# Substitutions in a minibinder against the ribonuclease P protein component

The target is the ribonuclease P protein component of an Actinomycetes bacterium.

Target sequence: MPRTLRLTSSRDFARILRSGSRGSSALITCVALPADPARAARVGFAVGTSVGNAVKRNRARRLLREAVRATCIKPGTDVVLVGKPAIAGSSLADVRSALDAALERAGVSC

Starting minibinder sequence: MREFNFENLRVVIEIDEEGDFDVSLYFEDGRERFVILPGDAEDESDLRELVLVVLIIDFFDSETVEEMLEKMRSEGVPEKFIEKVKKFFEED

The predicted pose of the binder on its target:
């Protein structure tokens, strides 16, 4: 399974949000852009005010990160995952299912 | 920790233990927004754009940019920021 890299640049994050192909599921919106096809996928996470307080936002981020570790994302893509409000009360299994659906709809499933 | 004002919006940026930005926006009317997103502590060139990205994330459960802007307006985001978000998507 190809590994994923951490997207660390807010400028790259903004570029992806502005221009990327969108795939939405019940818990996650995925936005993706093509990148260097020889490189592993890069993934960044965002969760905001609508998810809840700091505890809920951090839990949402941990769930997203854990789901990505168990999932194959097409190499050569830059991906942003934005947590929807309902993610705070969701199980890891539901987040994994929502991630798979969002990636497929964004066209970046392996 | 970084703190600055952007168009009368007070912005606080912290780097959390996992290396992400934890951004707080404090509006003049007392509304608050809090967003975790990727960041690089050494890259200062996009801080104004970062504020717009933070707003976008909180309204990203929208099908179109127009729907996003309307939700921002209905939630009391000042028009000057809504216009900047509109321009953010138009520059693409």
């Amino acid at each position: 399974m190809p590994r994923t890299l951490r997207l660390t640049s807010s400028r790259d994050f903004a570029r992806i949000l502005r221009s990327g192909s969108r795939g939405s599921s019940a818990l996650i919106t995925c936005v993706a852009l093509p990148a260097d096809p020889a490189r592993a996928a890069r993934v960044g996470f965002a969760v905001g005010t609508s998810v809840g307080n700091a505890v809920k936002r951090n839990r949402a981020r941990r769930l997203l990160r854990e789901a990505v570790r168990a999932t194959c994302i097409k190499p050569g893509t830059d991906v942003v995952l934005v947590g929807k409000p309902a993610i705070a009360g969701s199980s890891l299994a539901d987040v994994r299912s929502a991630l798979d659906a969002a990636l497929e709809r964004a066209g970046v499933s392996c | 920790m970084r703190e600055f004002n952007f168009e009368n919006l007070r912005v606080v940026i912290e780097i959390d233990e996992e290396g992400d930005f934890d951004v707080s926006l404090y509006f003049e009317d007392g509304r608050e927004r809090f967003v975790i997103l990727p960041g690089d502590a050494e890259d200062e060139s996009d801080l104004r754009e970062l504020v717009l990205v933070v707003l976008i994330i909180d309204f990203f459960d929208s099908e179109t940019v127009e729907e996003m802007l309307e939700k921002m307006r209905s939630e009391g985001v000042p028009e000057k920021f809504i216009e900047k978000v509109k321009k953010f998507f138009e520059e693409d």

All structures and binding outcomes here are predictions, not measurements, and may be mistaken.

## Trial 1: E32D/G39L/D58R

E32D/G39L/D58R is far inferior by the score to the starting design, which serves as the reference. Binder D58 lies in a loop against target G48 and T49, hydrogen bonding to both the backbone and side chain of T49. Arginine keeps only the side-chain bond, which suggests that it is too long or wrongly charged for this site. Neither D32 nor L39 holds a steady contact, and binder P38 loses its packing against target F13 and G44.

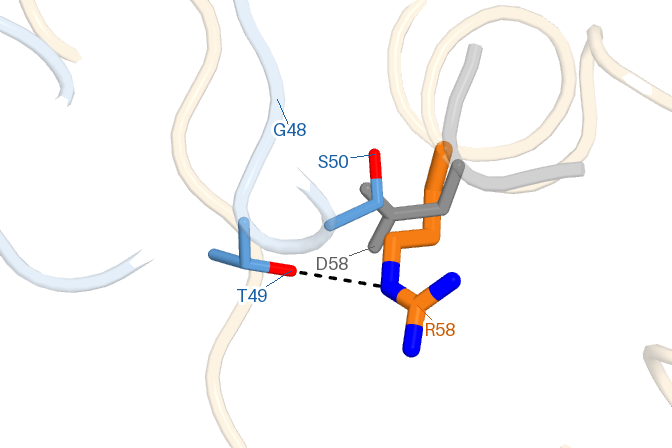
D58R beside target G48, T49 and S50, with the old side chain in gray, the new one in orange and target residues in blue. These views use one predicted model apiece and draw its polar contacts as dashes; the text counts only contacts that most of the models share.

## Trial 2: E18W/D58Y/F60M

By the score, E18W/D58Y/F60M is inferior to the reference. Binder W18 rests on target R65 but cannot form the glutamate's salt bridges with R61 and R65. Y58 stays against target G48 and T49 without the aspartate's hydrogen bonds. In the same loop, F60 covers target L17, R22, T29, V31 and V82, whereas methionine reaches only T29 and V82. Any of these losses could contribute.

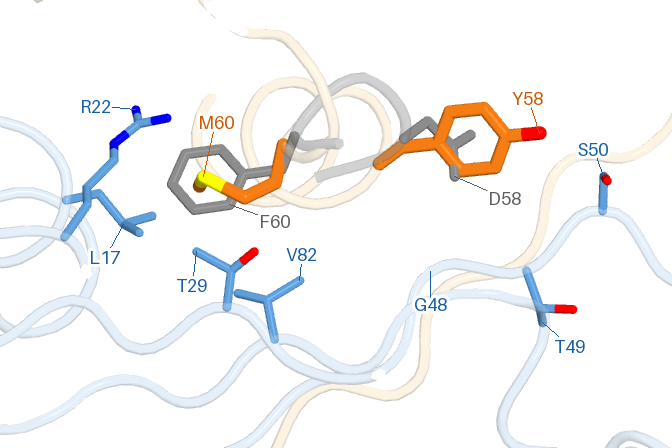
F60M and D58Y with target L17, R22, T29, G48, T49 and V82.

## Trial 3: F6L/E18D/D61N

The F6L/E18D/D61N variant is inferior by the score. Binder position 6 has no steady target contact in either form, and the shorter D18 preserves the salt bridges with target R61 and R65. The clearest change is at binder loop position 61, where asparagine loses both the salt bridge and the packing with target K84. This complete disengagement may contribute, although the substitutions are not tested separately.

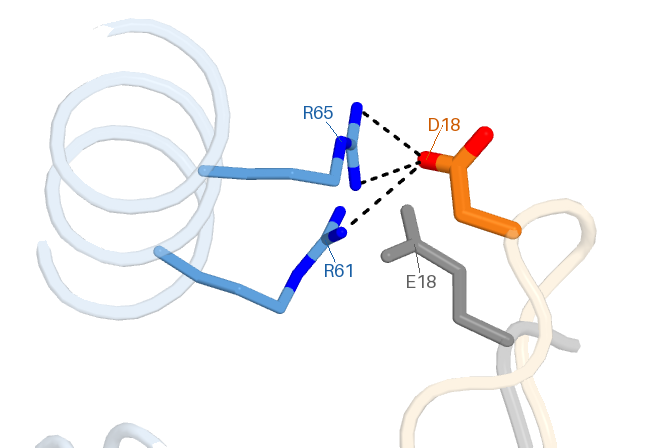
E18D next to target R61 and R65.

## Trial 4: G19W/D58V/F60Y

G19W/D58V/F60Y gives a design that is far inferior by the score. Binder Y60 retains the phenylalanine's packing and adds hydrogen bonds to target R22 and the backbone of L17, while W19 only grazes target R6. V58, whose side chain cannot hydrogen bond, loses all steady contact with target G48 and T49. That loss plausibly outweighs the tyrosine's new bonds.

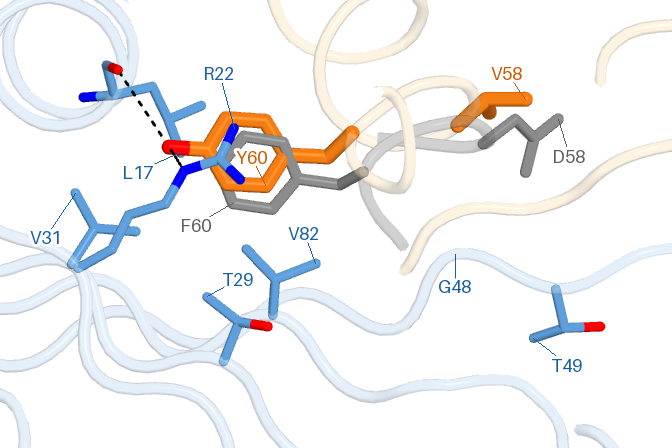
F60Y and D58V among target L17, R22, T29, V31, G48, T49 and V82.

## Trial 5: E18D/F34E/P38S

E18D/F34E/P38S is comparable to the reference by the score and is not carried forward. On the binder's fourth strand, E34 keeps the backbone pairing with target T49 and adds a salt bridge with target R57. Unlike proline, S38 has a backbone NH and a hydroxyl, and it hydrogen bonds to the backbone of target F45. These gains may be offset by losses, including the salt bridge from binder position 18 to target R65 and the proline's packing on target F13 and G44.

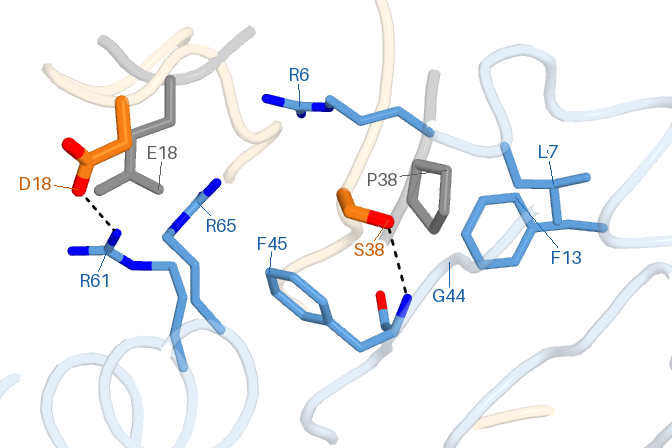
P38S and E18D with target R6, F13, G44, F45, R61 and R65.

## Trial 6: L37Y/D46E/F89M

With L37Y/D46E/F89M, the design is inferior by the score. Binder Y37 stays on target F13 and adds a hydrogen bond to S10, while M89 still lies against target R18. In the binder's first helix, E46 loses the salt bridge with target R11, but E49 takes it up. Binder P38 also leaves target G44. These roughly balanced exchanges do not clearly explain the decline.

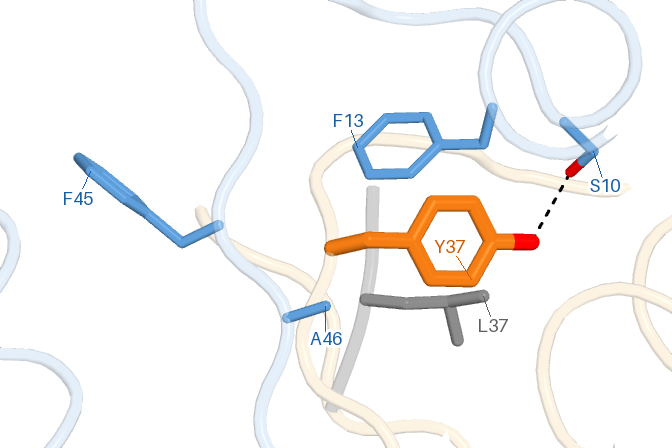
L37Y near target S10, F13, F45 and A46.

## Trial 7: L50A/F60N/E63M

L50A/F60N/E63M proves far inferior by the score. Binder N60 abandons the largely nonpolar patch around target L17, V31 and V82, and nearby binder S62 loses its backbone hydrogen bond to target R22. Binder positions 50 and 63 have only marginal contacts to begin with. The likeliest cause is therefore a small polar amide where the target favors a hydrophobic side chain.

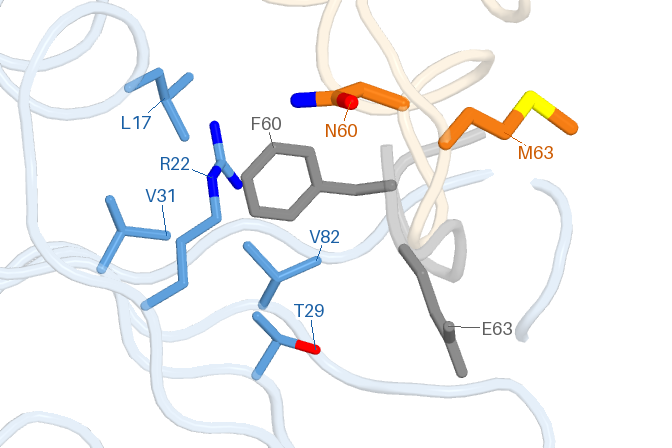
F60N and E63M beside target L17, R22, T29, V31 and V82.

## Trial 8: F34L/G39Q/F88M

The score places F34L/G39Q/F88M as far inferior to the reference. Binder L34 preserves the contacts with target T49 and R57, and Q39 adds packing against target T8 and S10. In the third helix, M88 keeps target A14 but loses its packing and backbone hydrogen bond with R18. The missing ring may matter, as may the loss of glycine's backbone freedom in the loop at position 39.

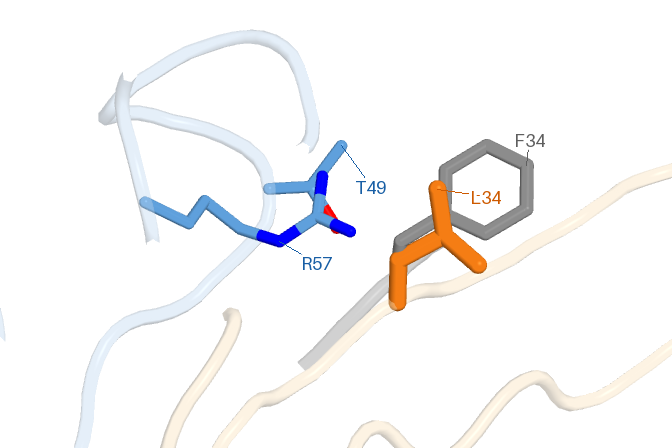
F34L alongside target T49 and R57.

## Trial 9: F34I/E49R/D61P

F34I/E49R/D61P is far inferior by the score. Binder I34 maintains the strand pairing with target T49. Binder R49 gives up the glutamate's salt bridge with target R18 and settles against the like-charged target R11. P61 loses target K84, and nearby binder D58 no longer packs against T49. Proline may distort this loop, but its effect cannot be separated from that of the charge reversal.

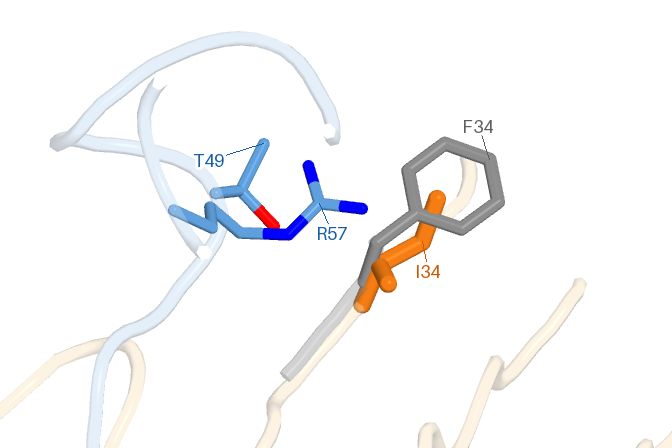
F34I alongside target T49 and R57.

## Trial 10: D46F/I56W/D92Y

By the score, D46F/I56W/D92Y is far inferior. The variant cannot be placed reliably on the target, so its contacts are unknown. In the reference, binder D46 forms a salt bridge with target R11, I56 rests on target L17, and D92 has no steady partner. Two bulky aromatic residues on the first helix might prevent it from seating, but this is conjecture.

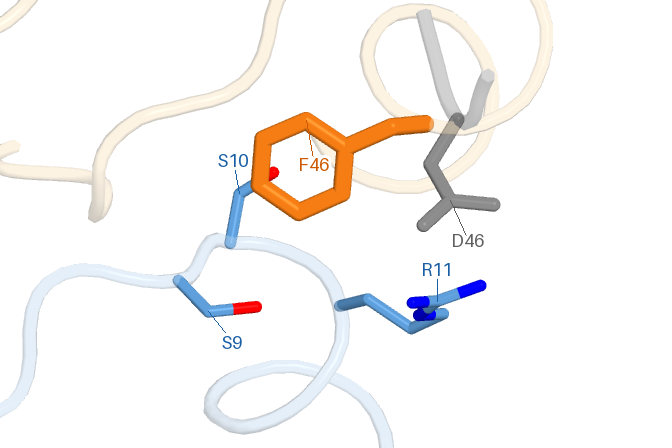
D46F near target S9, S10 and R11, with the variant laid onto the reference's pose.

## Trial 11: P38S/D40R/F60I

P38S/D40R/F60I is superior by the score and becomes the reference. Binder S38 again bonds to the backbone of target F45 through both its backbone and hydroxyl, extending the pairing made by the fourth strand. I60 retains hydrophobic packing with target L17, T29 and V82, and its backbone hydrogen bonds to R22. R40 only brushes target T8.

Binder V53 and I57 also gain contact with target L17 and V82, respectively. Longer backbone pairing and closer helix packing may act together, since P38S brings no net gain with its partners in trial 5.

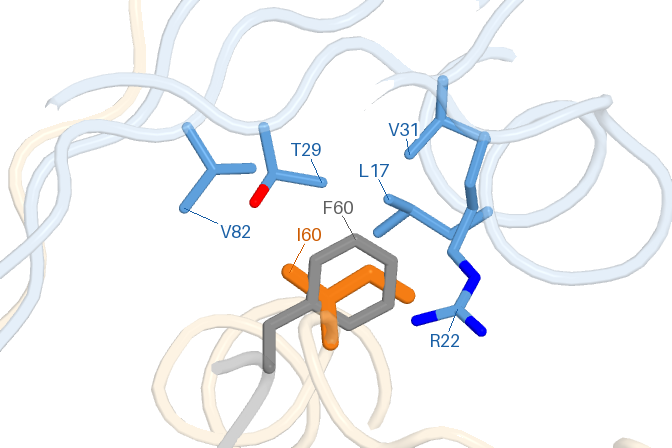
F60I among target L17, R22, T29, V31 and V82.

## Trial 12: E49R/L50F/V53I

Adding E49R/L50F/V53I makes the design superior by the score, and all three substitutions enter the reference. They lie along one face of the binder's first helix. F50 packs against target S10 and F13, where leucine only skims S10, and I53 adds S10 to the valine's contacts with target F13, A14 and L17. Binder R49 hydrogen bonds to target S10 and lies along R11 and A14.

Binder D46 trades its salt bridge with target R11 for a hydrogen bond to S10, and the backbone of binder R40 pairs with that of target T8. Fuller packing and these bonds appear to outweigh any repulsion between R49 and R11.

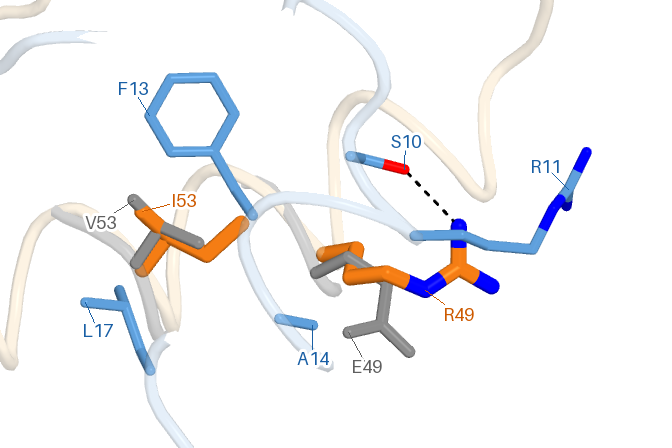
V53I and E49R facing target S10, R11, F13, A14 and L17.

## Trial 13: D43K/D58E/E91Q

Against the updated reference, D43K/D58E/E91Q is far inferior by the score. Binder D58 now hydrogen bonds to target S50 as well as T49, whereas the longer glutamate keeps T49 but misses S50. Side-chain length thus seems to matter even when charge is conserved. In addition, Q91 replaces a salt bridge with target R18 by a hydrogen bond, and binder F50 leaves target F13. Binder position 43 has no steady contact either way.

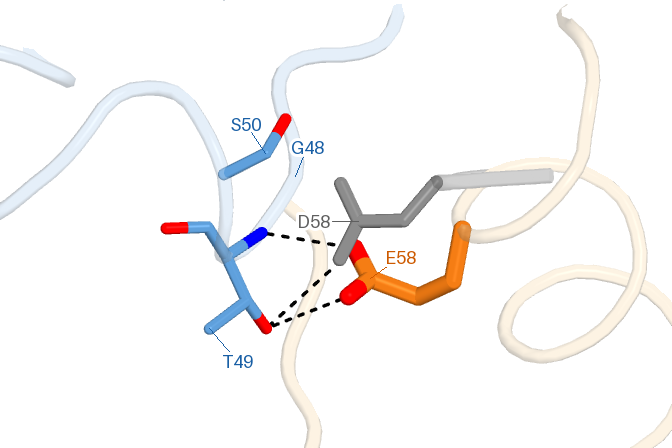
D58E beside target G48, T49 and S50.

## Trial 14: F34E/I36S/D61N

F34E/I36S/D61N leaves the score about unchanged, and the reference stands. Binder E34 and S36 keep their backbone pairing with target T49 and V47, and they engage target R57 through a salt bridge and a hydrogen bond, respectively. N61 loses the salt bridge with target K84 but still touches it and bonds to T29. The strand probably tolerates these polar residues because its backbone bonds survive and the neighboring arginine offers them a partner.

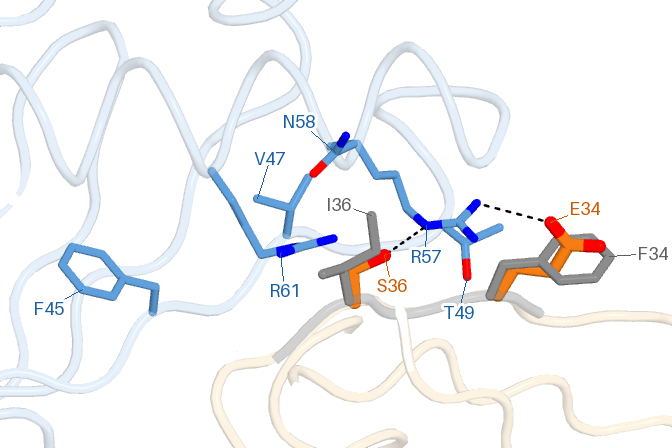
I36S and F34E with target V47, T49, R57, N58 and R61.

## Trial 15: L37F/G39H/E63Q

The L37F/G39H/E63Q variant is far inferior by the score. Binder F37 keeps target F13 and A46, while Q63 loses a backbone hydrogen bond to target R22. H39 gains packing on target T8, S10 and F13, but those same residues lose interactions with binder R40, D46 and F50, respectively. Added bulk seems to displace existing contacts, and every trial that replaces G39 fares poorly.

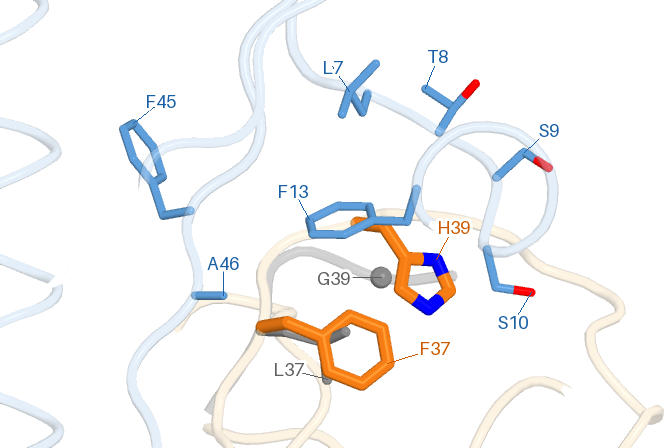
L37F and G39H near target T8, S10, F13, F45 and A46.

## Trial 16: D16S/R33W/T64N

D16S/R33W/T64N is inferior to the reference by the score. On the binder's second strand, serine removes the salt bridge between D16 and target R61, although binder E18 forms one in its place. Binder positions 33 and 64 have at most glancing contacts before and after. Having one acid fewer opposite an arginine-rich target helix is a plausible cause.

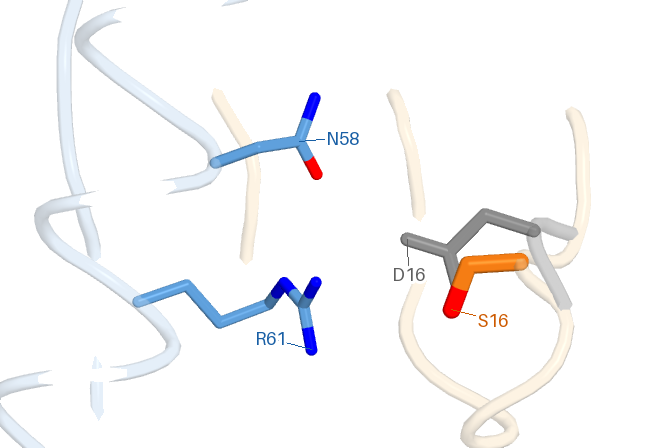
D16S opposite target N58 and R61.

## Trial 17: E18R/D20E/F50M

Judged by the score, E18R/D20E/F50M is far inferior. Binder E20 keeps the salt bridges with target R61 and R65 but no longer rests on F45, and the new arginine at binder position 18 brings positive charge close to target R65. M50 loses the ring's packing on target S10 and F13, while binder D46 and R49 lose their hydrogen bonds to S10. Both repulsion and a loosened helix could contribute.

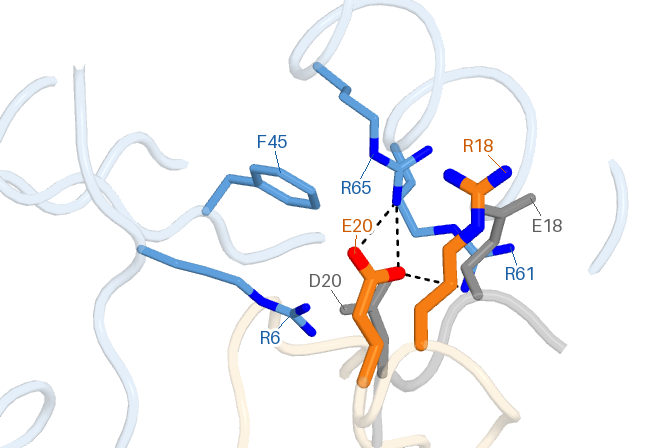
D20E and E18R with target R6, F45, R61 and R65.

## Trial 18: R33A/S38T/S62A

R33A/S38T/S62A yields a far inferior design by the score. The two alanines leave their own contacts essentially unchanged. Binder T38 still touches target F45 but loses the serine's hydrogen bonds to its backbone, instead bonding to the backbone of target L7 and packing against R6. The extra methyl group probably disturbs the pairing at the end of the strand.

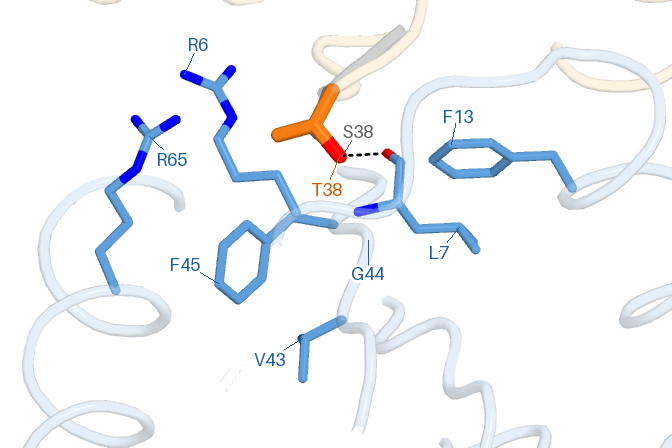
S38T among target R6, L7, F13, G44 and F45.

## Trial 19: E32K/D61N/S62A

E32K/D61N/S62A is about equal to the reference by the score and is not retained. Binder K32 remains peripheral, and A62 keeps the backbone hydrogen bond to target R22. As in trial 14, N61 stays in contact with target T29 and K84, so the salt bridge there appears dispensable. The tolerance of S62A also strengthens the suspicion that S38T underlies the decline in trial 18.

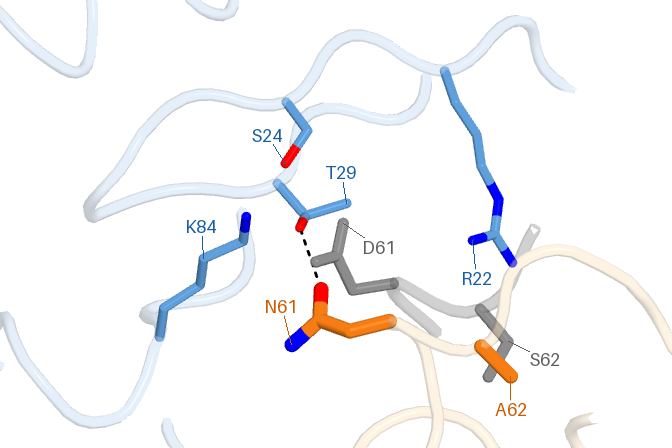
D61N and S62A beside target R22, S24, T29 and K84.

## The design with P38S/D40R/E49R/L50F/V53I/F60I

The best design combines the substitutions of trials 11 and 12. It is far superior to the starting design by the score, and its interface is predicted with confidence.

Final sequence: MREFNFENLRVVIEIDEEGDFDVSLYFEDGRERFVILSGRAEDESDLRRFVLIVLIIDFIDSETVEEMLEKMRSEGVPEKFIEKVKKFFEED

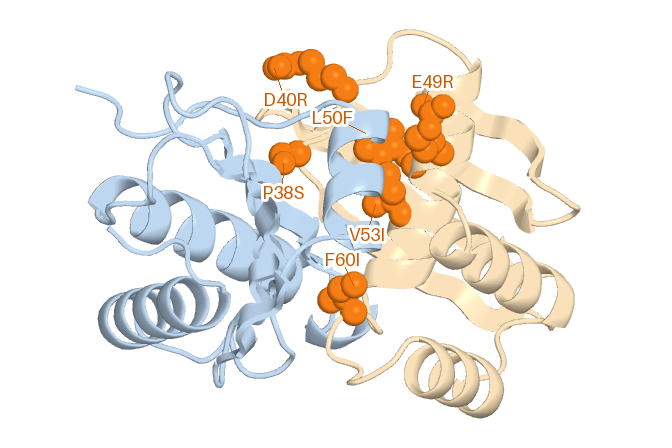
The whole final complex, with the target in pale blue, the binder in pale orange and the side chains that differ from the start as orange spheres.

## What the target wants from a binder

Because the substitutions come in groups, preferences at single positions are inferences. The predictions favor backbone pairing from binder positions 34, 36 and 38 to target T49, V47 and F45. Polar side chains that engage target R57 are tolerated at 34 and 36. The adjoining loop appears more demanding, with serine preferred over threonine at 38 and glycine retained at 39.

On the binder's first helix, the favored design uses substantial hydrophobic residues, F50 and I53, to cover target S10, F13, A14 and L17, with D46 and R49 hydrogen bonding to S10. In the following loop, the predictions favor a short aspartate at 58 against target T49 and S50, and a compact hydrophobic residue such as isoleucine at 60 against target L17, T29 and V82. Binder position 61 accepts aspartate or asparagine when contact with target K84 persists. Acids at binder positions 16 and 20 complement target R61 and R65, and binder F88 covers target A14 and R18.

The predictions disfavor designs that replace binder G39 or D58, or that place a small polar residue at 60, proline at 61, positive charge at 18, or bulky aromatics at 46 and 56. New contacts seem to help predicted binding only when the backbone pairing and hydrophobic packing around them are preserved.